# Minibinder design against ADP-ribosylation factor-like protein 14

The target is vertebrate ADP-ribosylation factor-like protein 14.

Target sequence: MGKVFSKAFGNKEIRILMLGLDNAGKTTILYKLKSGKGVATKSTVPTVGFNVETVSYKSASFSVWDVGGQHKIRSLWRHYYTGTQAIVFVVDCGDRDRVDEARQELSSLLSDSEMRGVSLLVLANKQDAPEAMRPAELQEALGLPRPGEGDSRRWLVQPSCAIMGHGLYEGLVWLADNYQPRPSNVYG

Starting binder: QKRKVTRSELAKINDPAIPSVYKEVNEEFPDASDDEKVEIMDRRITEKIKENKRLMRENGYEVQ

Computed backbone of the complex, before any changes:
Amino acid sequence: MGKVFSKAFGNKEIRILMLGLDNAGKTTILYKLKSGKGVATKSTVPTVGFNVETVSYKSASFSVWDVGGQHKIRSLWRHYYTGTQAIVFVVDCGDRDRVDEARQELSSLLSDSEMRGVSLLVLANKQDAPEAMRPAELQEALGLPRPGEGDSRRWLVQPSCAIMGHGLYEGLVWLADNYQPRPSNVYG
Amino acid sequence: QKRKVTRSELAKINDPAIPSVYKEVNEEFPDASDDEKVEIMDRRITEKIKENKRLMRENGYEVQ
């Protein structure tokens, strides 16, 4: 009993919850971050539609929880919220028809009291798609507040193309610098 | 005296409960609807988290 608790308390990783609609590119992002070359380690087949991988970049270590986007499992998502230090929300920027669905999912997630002050990285993914939503356009479409307009959550919209591995490491660097919560009325 | 558990530490202690419960429920109720499975999973995960908190308090930790 005490041995299990001691091991958990000695392990320091930045806990990341990665969410987004199905087909947003989350699994591709996870594999690119894990291997760098697309070499698939056989992750455990997720029993609840998720993968957990440890990702290291420079001096930072991340525990990334890639959770399936199926609506029917949403009530289980709240069990991941406690202890989450940053959210990665992945959007297929080539799929304008689903951006309102993505906005609704993000809004619900961010309204949870456990998510208060948790830093948000939005990956504006699939930037190689024709007419892909640009970061500023996506920020408006998702309803992210401008600085000083309410919620003072740290956020960044990072353009990415997971298939090419573009923008992913820039996102991790931002997370490592910004994962700690901020008081609600601090402007940075 | 008592070591206060951070929310990150609590999450790491509780993280194994989800895959464990999902495996159990799928094995015990393979034909249940998704809604039924999710309700059972949610209840069992909540119970395991409560049990983990109890065990931590028994081992001298302060847990919210």

All structures and binding effects here come from computation rather than measurement.

## 1. Val5→Arg/Asn26→Glu

Val5→Arg/Asn26→Glu leaves predicted binding about the same. Val5, in the binder's opening loop, lies against target Phe9, while Asn26 in helix 1 has no lasting partner. The variant cannot be placed reliably on the target, so what the new charges do is uncertain. The starting design remains the running best.

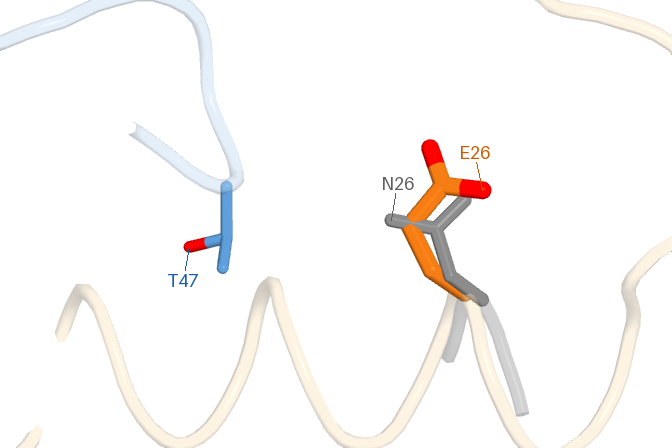
Asn26→Glu near target Thr47, overlaid on the earlier pose, with the old side chain gray, the new one orange and target residues blue. The close-ups each come from a single predicted structure, whose polar contacts are dashed; the text goes by what most predictions agree on, which may be fewer bonds.

## 2. Tyr22→Arg/Asp42→Lys

With Tyr22→Arg/Asp42→Lys, predicted binding is weaker. Tyr22 in helix 1 rests on target Val48, and Asp42 in helix 2 forms a salt bridge with target Arg78 and a hydrogen bond with His79. No dependable pose emerges. Lysine could repel Arg78, though the lost aromatic ring may also matter.

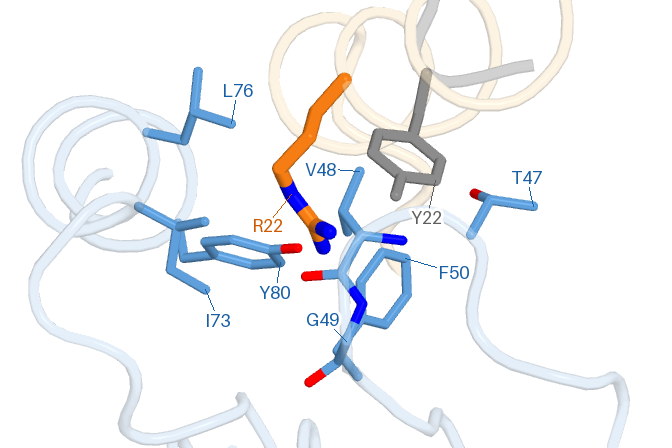
Tyr22→Arg overlaid on the earlier pose, with target Val48, Phe50 and Tyr80.

## 3. Ile13→Val/Ile49→Phe

The Ile13→Val/Ile49→Phe variant is predicted to bind much more tightly. In helix 1, the shorter Val13 keeps target Phe5 and Phe9 but gives up Ala8. In helix 2, Ile49 only grazes target His79, whereas Phe49 sits against it. Binder Asp34 also gains target Val48.

A broad aromatic face plausibly suits the histidine ring, but neither mutation is tested alone. Both carry forward into the new running best.

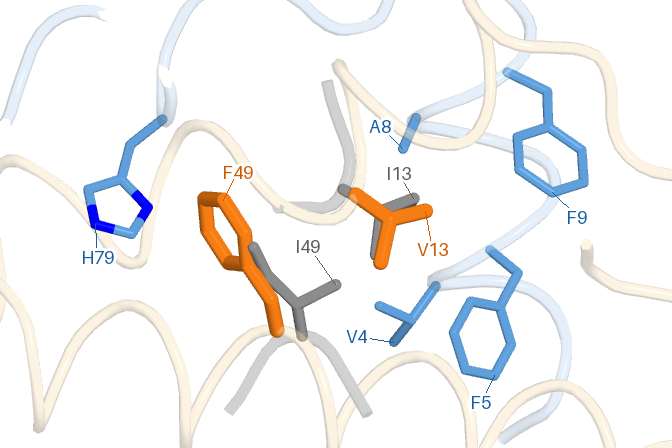
Ile13→Val/Ile49→Phe with target Phe5, Ala8, Phe9 and His79.

## 4. Ala11→His/Tyr22→Ser/Met41→Ile

Predicted binding is far weaker for Ala11→His/Tyr22→Ser/Met41→Ile. In the running best, Ala11 meets target Arg15, Met41 meets Val48, and Tyr22 covers Gly49 and Phe50 while hydrogen bonding to Tyr80. The variant's placement is uncertain. Serine may leave the hydrophobic patch uncovered, and either of the other mutations could add to the loss.

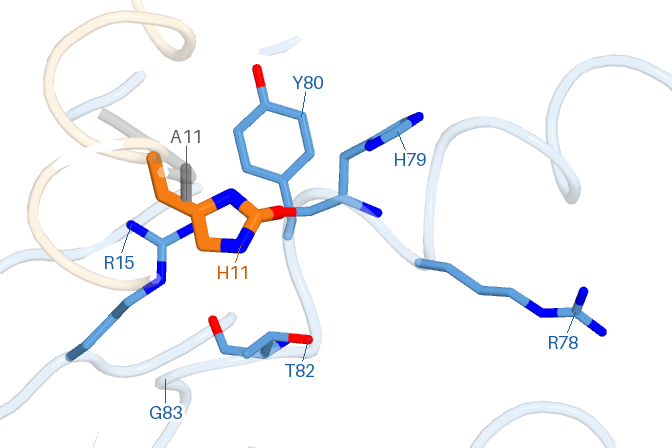
Ala11→His with target Arg15, Thr82 and Gly83.

## 5. Val5→Pro/Ser8→Pro

Val5→Pro/Ser8→Pro is predicted to bind much more weakly. The original residues contribute modestly, Val5 touching target Phe9 and Ser8 just brushing Gly83. The variant has no trustworthy pose. Proline restricts the backbone and lacks an amide hydrogen, so it may distort the start of helix 1.

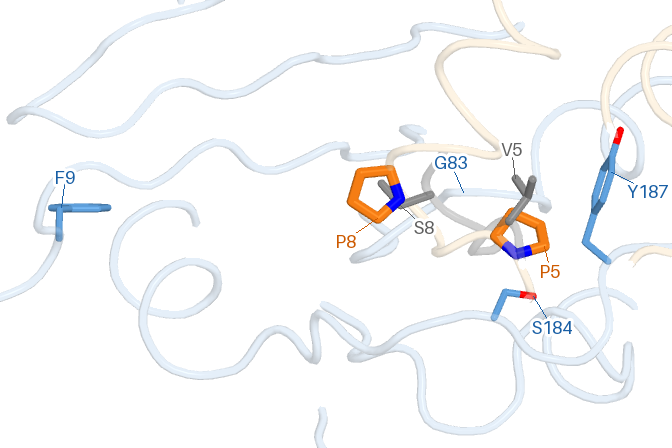
Val5→Pro/Ser8→Pro with target Phe9 and Gly83.

## 6. Val38→Ile/Ile45→Ser

Predicted binding weakens with Val38→Ile/Ile45→Ser, both in helix 2. Ile38 keeps valine's contacts with target Ile73 and Leu76 and adds Val48 and Lys72. Ser45 still reaches target His79, but offers less nonpolar surface than isoleucine.

Binder Ile18 and Tyr22 pick up His79, while Arg7 loses target Thr82, Ile18 loses Phe50, and Lys12 loses its hydrogen bond to Asn11. Extra contacts at one position evidently need not improve the whole interface.

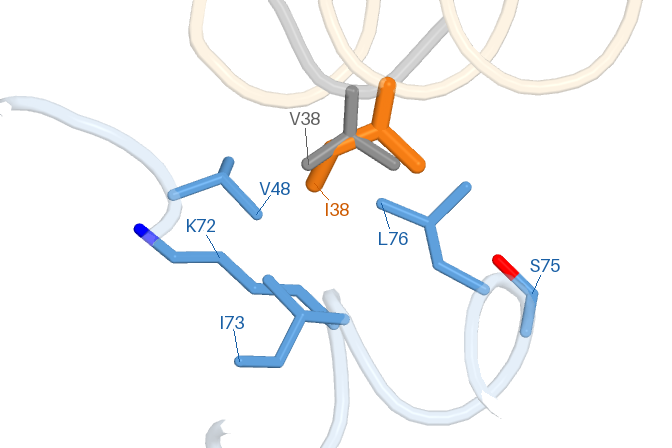
Val38→Ile among target Val48, Lys72, Ile73 and Leu76.

## 7. Pro19→Glu/Tyr22→Ile

Pro19→Glu/Tyr22→Ile makes little difference to predicted binding. Pro19 in helix 1 lies on target Phe50, whereas Glu19 only skims Val52. Ile22 keeps Phe50 but loses Gly49 and the hydrogen bond to Tyr80. Binder Ile18 gains target His79, and the opening loop leaves Phe9.

This suggests that the proline and the tyrosine hydroxyl are dispensable while a hydrophobic residue 22 covers Phe50. The running best is unchanged.

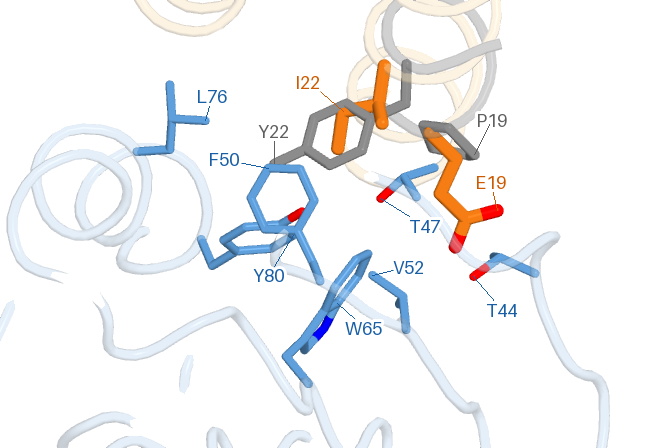
Pro19→Glu/Tyr22→Ile with target Phe50, Val52 and Tyr80.

## 8. Arg7→His/Val38→Ile

The binder carrying Arg7→His/Val38→Ile is predicted to bind far more weakly. Arg7 in helix 1 lies along target Thr82 and forms a salt bridge with Glu114, while His7 contacts only Gly83. Ile38 trades target Ile73 for Lys72, the pose shifts, and binder Arg3, Val5 and Glu9 leave target Phe9.

Shorter and mostly uncharged, histidine probably cannot replace the salt bridge. Ile38 also appears in variant 6, however, and may share responsibility.

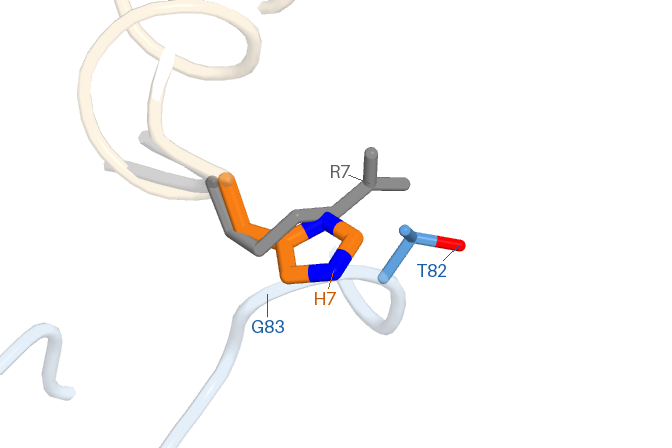
Arg7→His with target Thr82 and Gly83, the old binder overlaid on the new pose.

## 9. Lys12→Ser/Asn59→Ile

Lys12→Ser/Asn59→Ile makes predicted binding much weaker. Lys12 in helix 1 touches target Ala8 and hydrogen bonds to the backbone of Asn11, and Asn59 in helix 2 meets target Phe5. Serine may be too short to do lysine's job, but without a reliable pose the cause stays open.

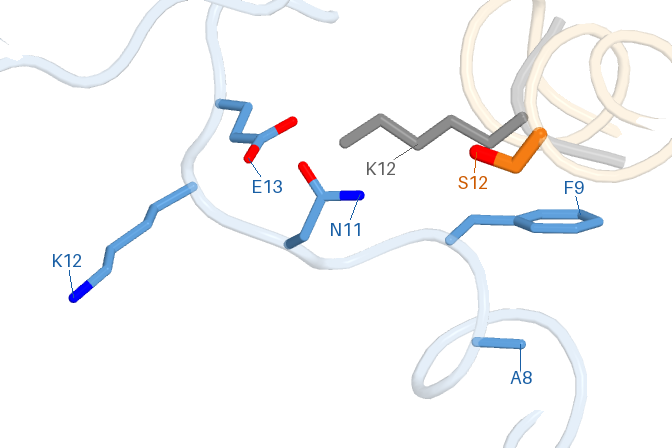
Lys12→Ser with target Ala8, Phe9 and Asn11.

## 10. Asp35→Val/Glu39→Asp

For Asp35→Val/Glu39→Asp, predicted binding is stronger. Both positions lie in helix 2. Asp35 hardly reaches target Lys72, whereas Val35 settles against it. Residue 39 has no persistent contact before or after, and binder Val5 loses target Phe9.

Lysine has a long hydrocarbon stem, which may explain why a nonpolar neighbor suits it. The two effects cannot be separated, and both mutations join the running best.

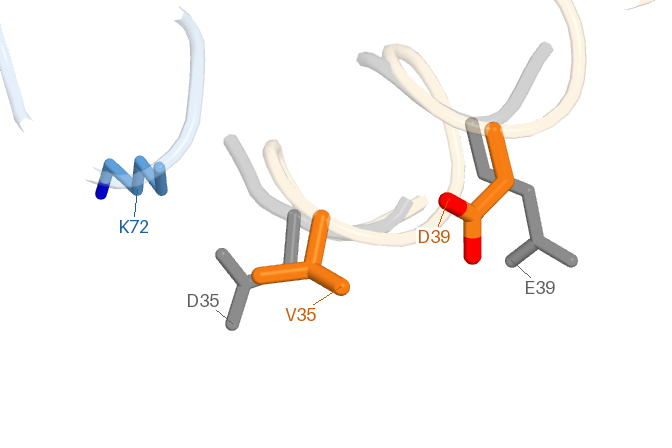
Asp35→Val/Glu39→Asp with target Lys72.

## 11. Asn14→Phe/Ile18→Arg

Asn14→Phe/Ile18→Arg is predicted to bind far more weakly. In helix 1, Asn14 has no regular target partner, while Ile18 lies against target Phe50 and Tyr80. The variant cannot be positioned with confidence. It brings both a bulky ring and a charge near an aromatic patch, and this result cannot tell their effects apart.

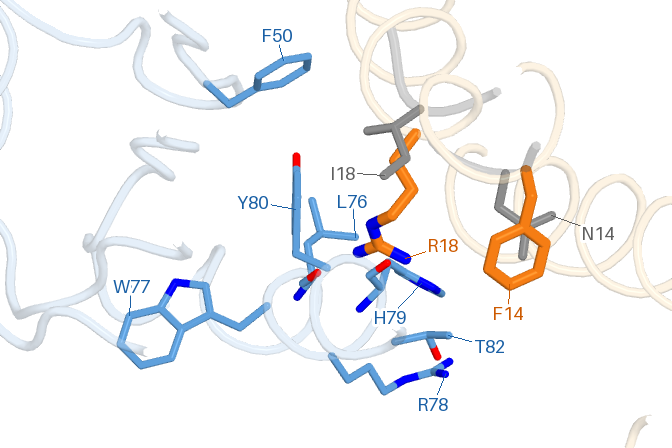
Asn14→Phe/Ile18→Arg overlaid on the earlier pose, with target Phe50, His79 and Tyr80.

## 12. Ile18→Arg/Pro19→Ala/Asn52→Gln

With Ile18→Arg/Pro19→Ala/Asn52→Gln, the binder is predicted to bind more tightly. Arg18 keeps target Tyr80 and hydrogen bonds to the backbone of His79, despite approaching the like charge of target Arg15. Positions 18 and 19 both leave Phe50, and residue 52 in helix 2 stays without a steady partner. The pose shifts, loosening the hold on target Phe5, Phe9 and Asn11.

Arg18 is also present in variant 11, so its value seems to depend on context. Removing the proline may let helix 1 accommodate it, or Phe14 may have caused the earlier loss. All three mutations carry forward.

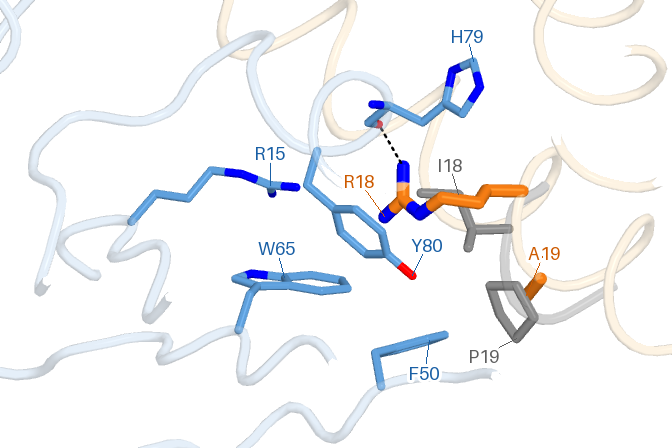
Ile18→Arg/Pro19→Ala with target Arg15, Phe50, His79 and Tyr80.

## 13. Arg7→Phe/Arg18→Glu/Asp42→Asn

Predicted binding is much weaker after Arg7→Phe/Arg18→Glu/Asp42→Asn. The replaced residues link Arg7 to target Glu114, Arg18 to the His79 backbone, and Asp42 to Arg78. No convincing pose is found. None of the replacements retains the original charge, so several polar anchors probably disappear together, outweighing any relief of repulsion near target Arg15.

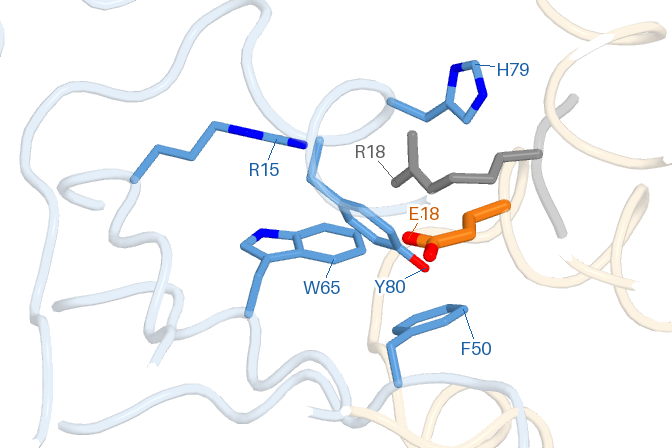
Arg18→Glu overlaid on the earlier pose, with target Arg15, His79 and Tyr80.

## 14. Asp15→Val/Arg18→Leu/Met41→Val

The Asp15→Val/Arg18→Leu/Met41→Val variant is predicted to bind much more weakly. Asp15 in helix 1 pairs with target Arg15 and touches Trp65, while Met41 in helix 2 spans target Val48 and Leu76. The new pose is unresolved, but Val15 cannot form a salt bridge, Leu18 cannot reproduce arginine's hydrogen bond, and Val41 has less reach. Any of these could contribute.

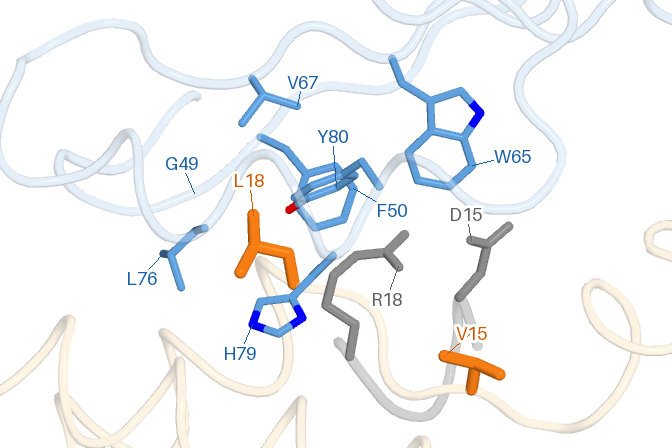
Asp15→Val/Arg18→Leu overlaid on the earlier pose, with target Trp65, His79 and Tyr80.

## 15. Arg7→Gln/Ala11→Met

Arg7→Gln/Ala11→Met gives weaker predicted binding. Arg7 contacts target Thr82, Pro183 and Asn185 as well as Glu114, and Gln7 exchanges all of these for a hydrogen bond to the Gly83 backbone. Met11 meets target Arg15 and Gly83, where alanine met Thr82. The new contacts apparently fail to compensate for arginine's charge and reach, although the larger residue 11 may carry its own cost.

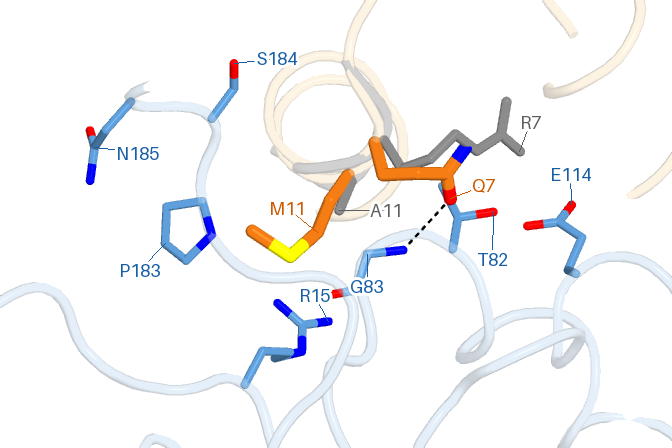
Arg7→Gln/Ala11→Met with target Arg15, Thr82, Gly83 and Glu114.

## 16. Arg7→Glu/Arg18→Tyr/Val38→Ala

Predicted binding falls sharply with Arg7→Glu/Arg18→Tyr/Val38→Ala. No reliable placement is obtained, so the explanations are tentative. Glu7 could repel target Glu114, Tyr18 may miss the hydrogen bond to the His79 backbone, and Ala38 may underfill the space that valine occupies among target Val48, Ile73 and Leu76.

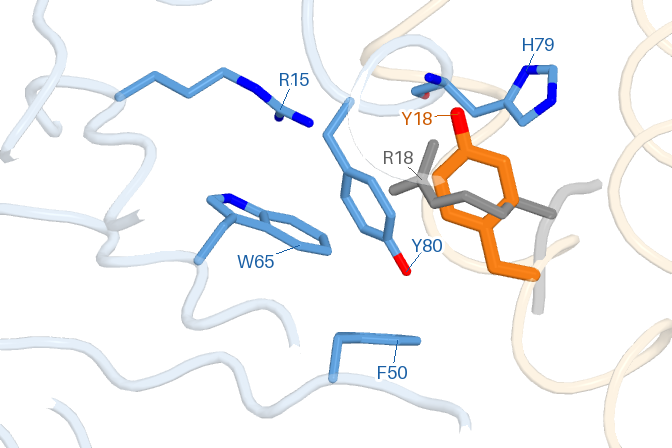
Arg18→Tyr overlaid on the earlier pose, with target Arg15, His79 and Tyr80.

## 17. Ala11→Ser/Arg18→Leu

Ala11→Ser/Arg18→Leu is predicted to bind far more weakly. Ser11 only brushes target Thr82 and Gly83, where alanine sat against Thr82. Leu18 keeps target Tyr80 but loses the hydrogen bond to His79. The pose shifts, taking binder Asp34 off target Thr47 and Val38 off Val48.

The lost hydrogen bond may matter, but earlier running bests manage with Ile18, so it probably does not explain the whole drop.

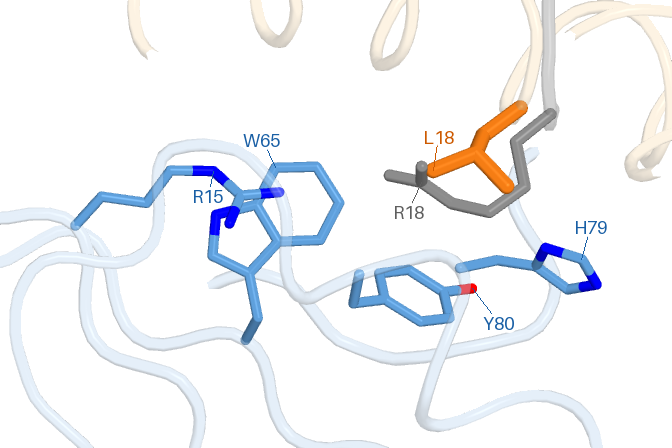
Arg18→Leu with target Arg15, His79 and Tyr80.

## The final design

The best design overall is variant 12, which combines Ile13→Val/Ile18→Arg/Pro19→Ala/Asp35→Val/Glu39→Asp/Ile49→Phe/Asn52→Gln. It is predicted to bind much more tightly than the starting binder, and its interface is modelled with confidence.

Final binder: QKRKVTRSELAKVNDPARASVYKEVNEEFPDASDVEKVDIMDRRITEKFKEQKRLMRENGYEVQ

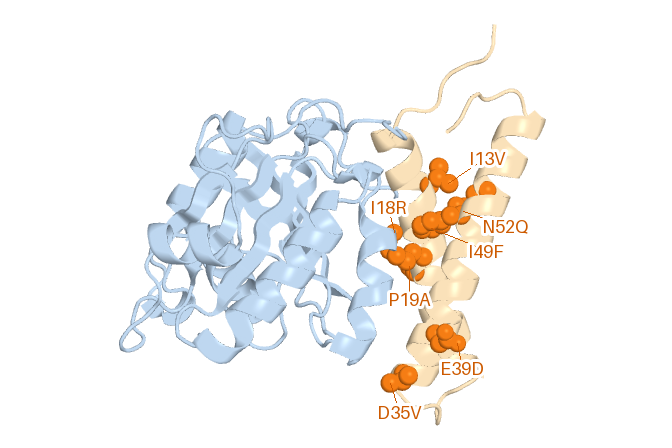
The final complex, with the target pale blue, the binder pale orange and side chains that differ from the start as orange spheres.

## What this target wants from a binder

The predictions favor a hydrophobic center bordered by matched charges, though every variant combines mutations and so single preferences are inferred.

On helix 1, they favor Arg7 for target Glu114, a small nonpolar Ala11 beside Thr82, and an acidic Asp15 for target Arg15. Position 22 suits a sizeable hydrophobic residue over target Phe50, either tyrosine or, in one variant, isoleucine. Arg18, which reaches the backbone of target His79, is favored in the design that also has Ala19 and Gln52.

On helix 2, they favor Val38 and Met41 against target Val48 and Leu76, with Asp34 meeting the charge of Lys72 and Val35 lying alongside it. Asp42 pairs with target Arg78, while Ile45 and the aromatic Phe49 cover His79. Contacts with target Phe5 and Phe9 appear less important, since the final interface does without them.

The changes to avoid, on these predictions, are removing or reversing the charges at binder positions 7, 15 and 42, putting small polar residues at 22 or 45, resizing Val38, shortening Met41, and adding prolines near the start of helix 1.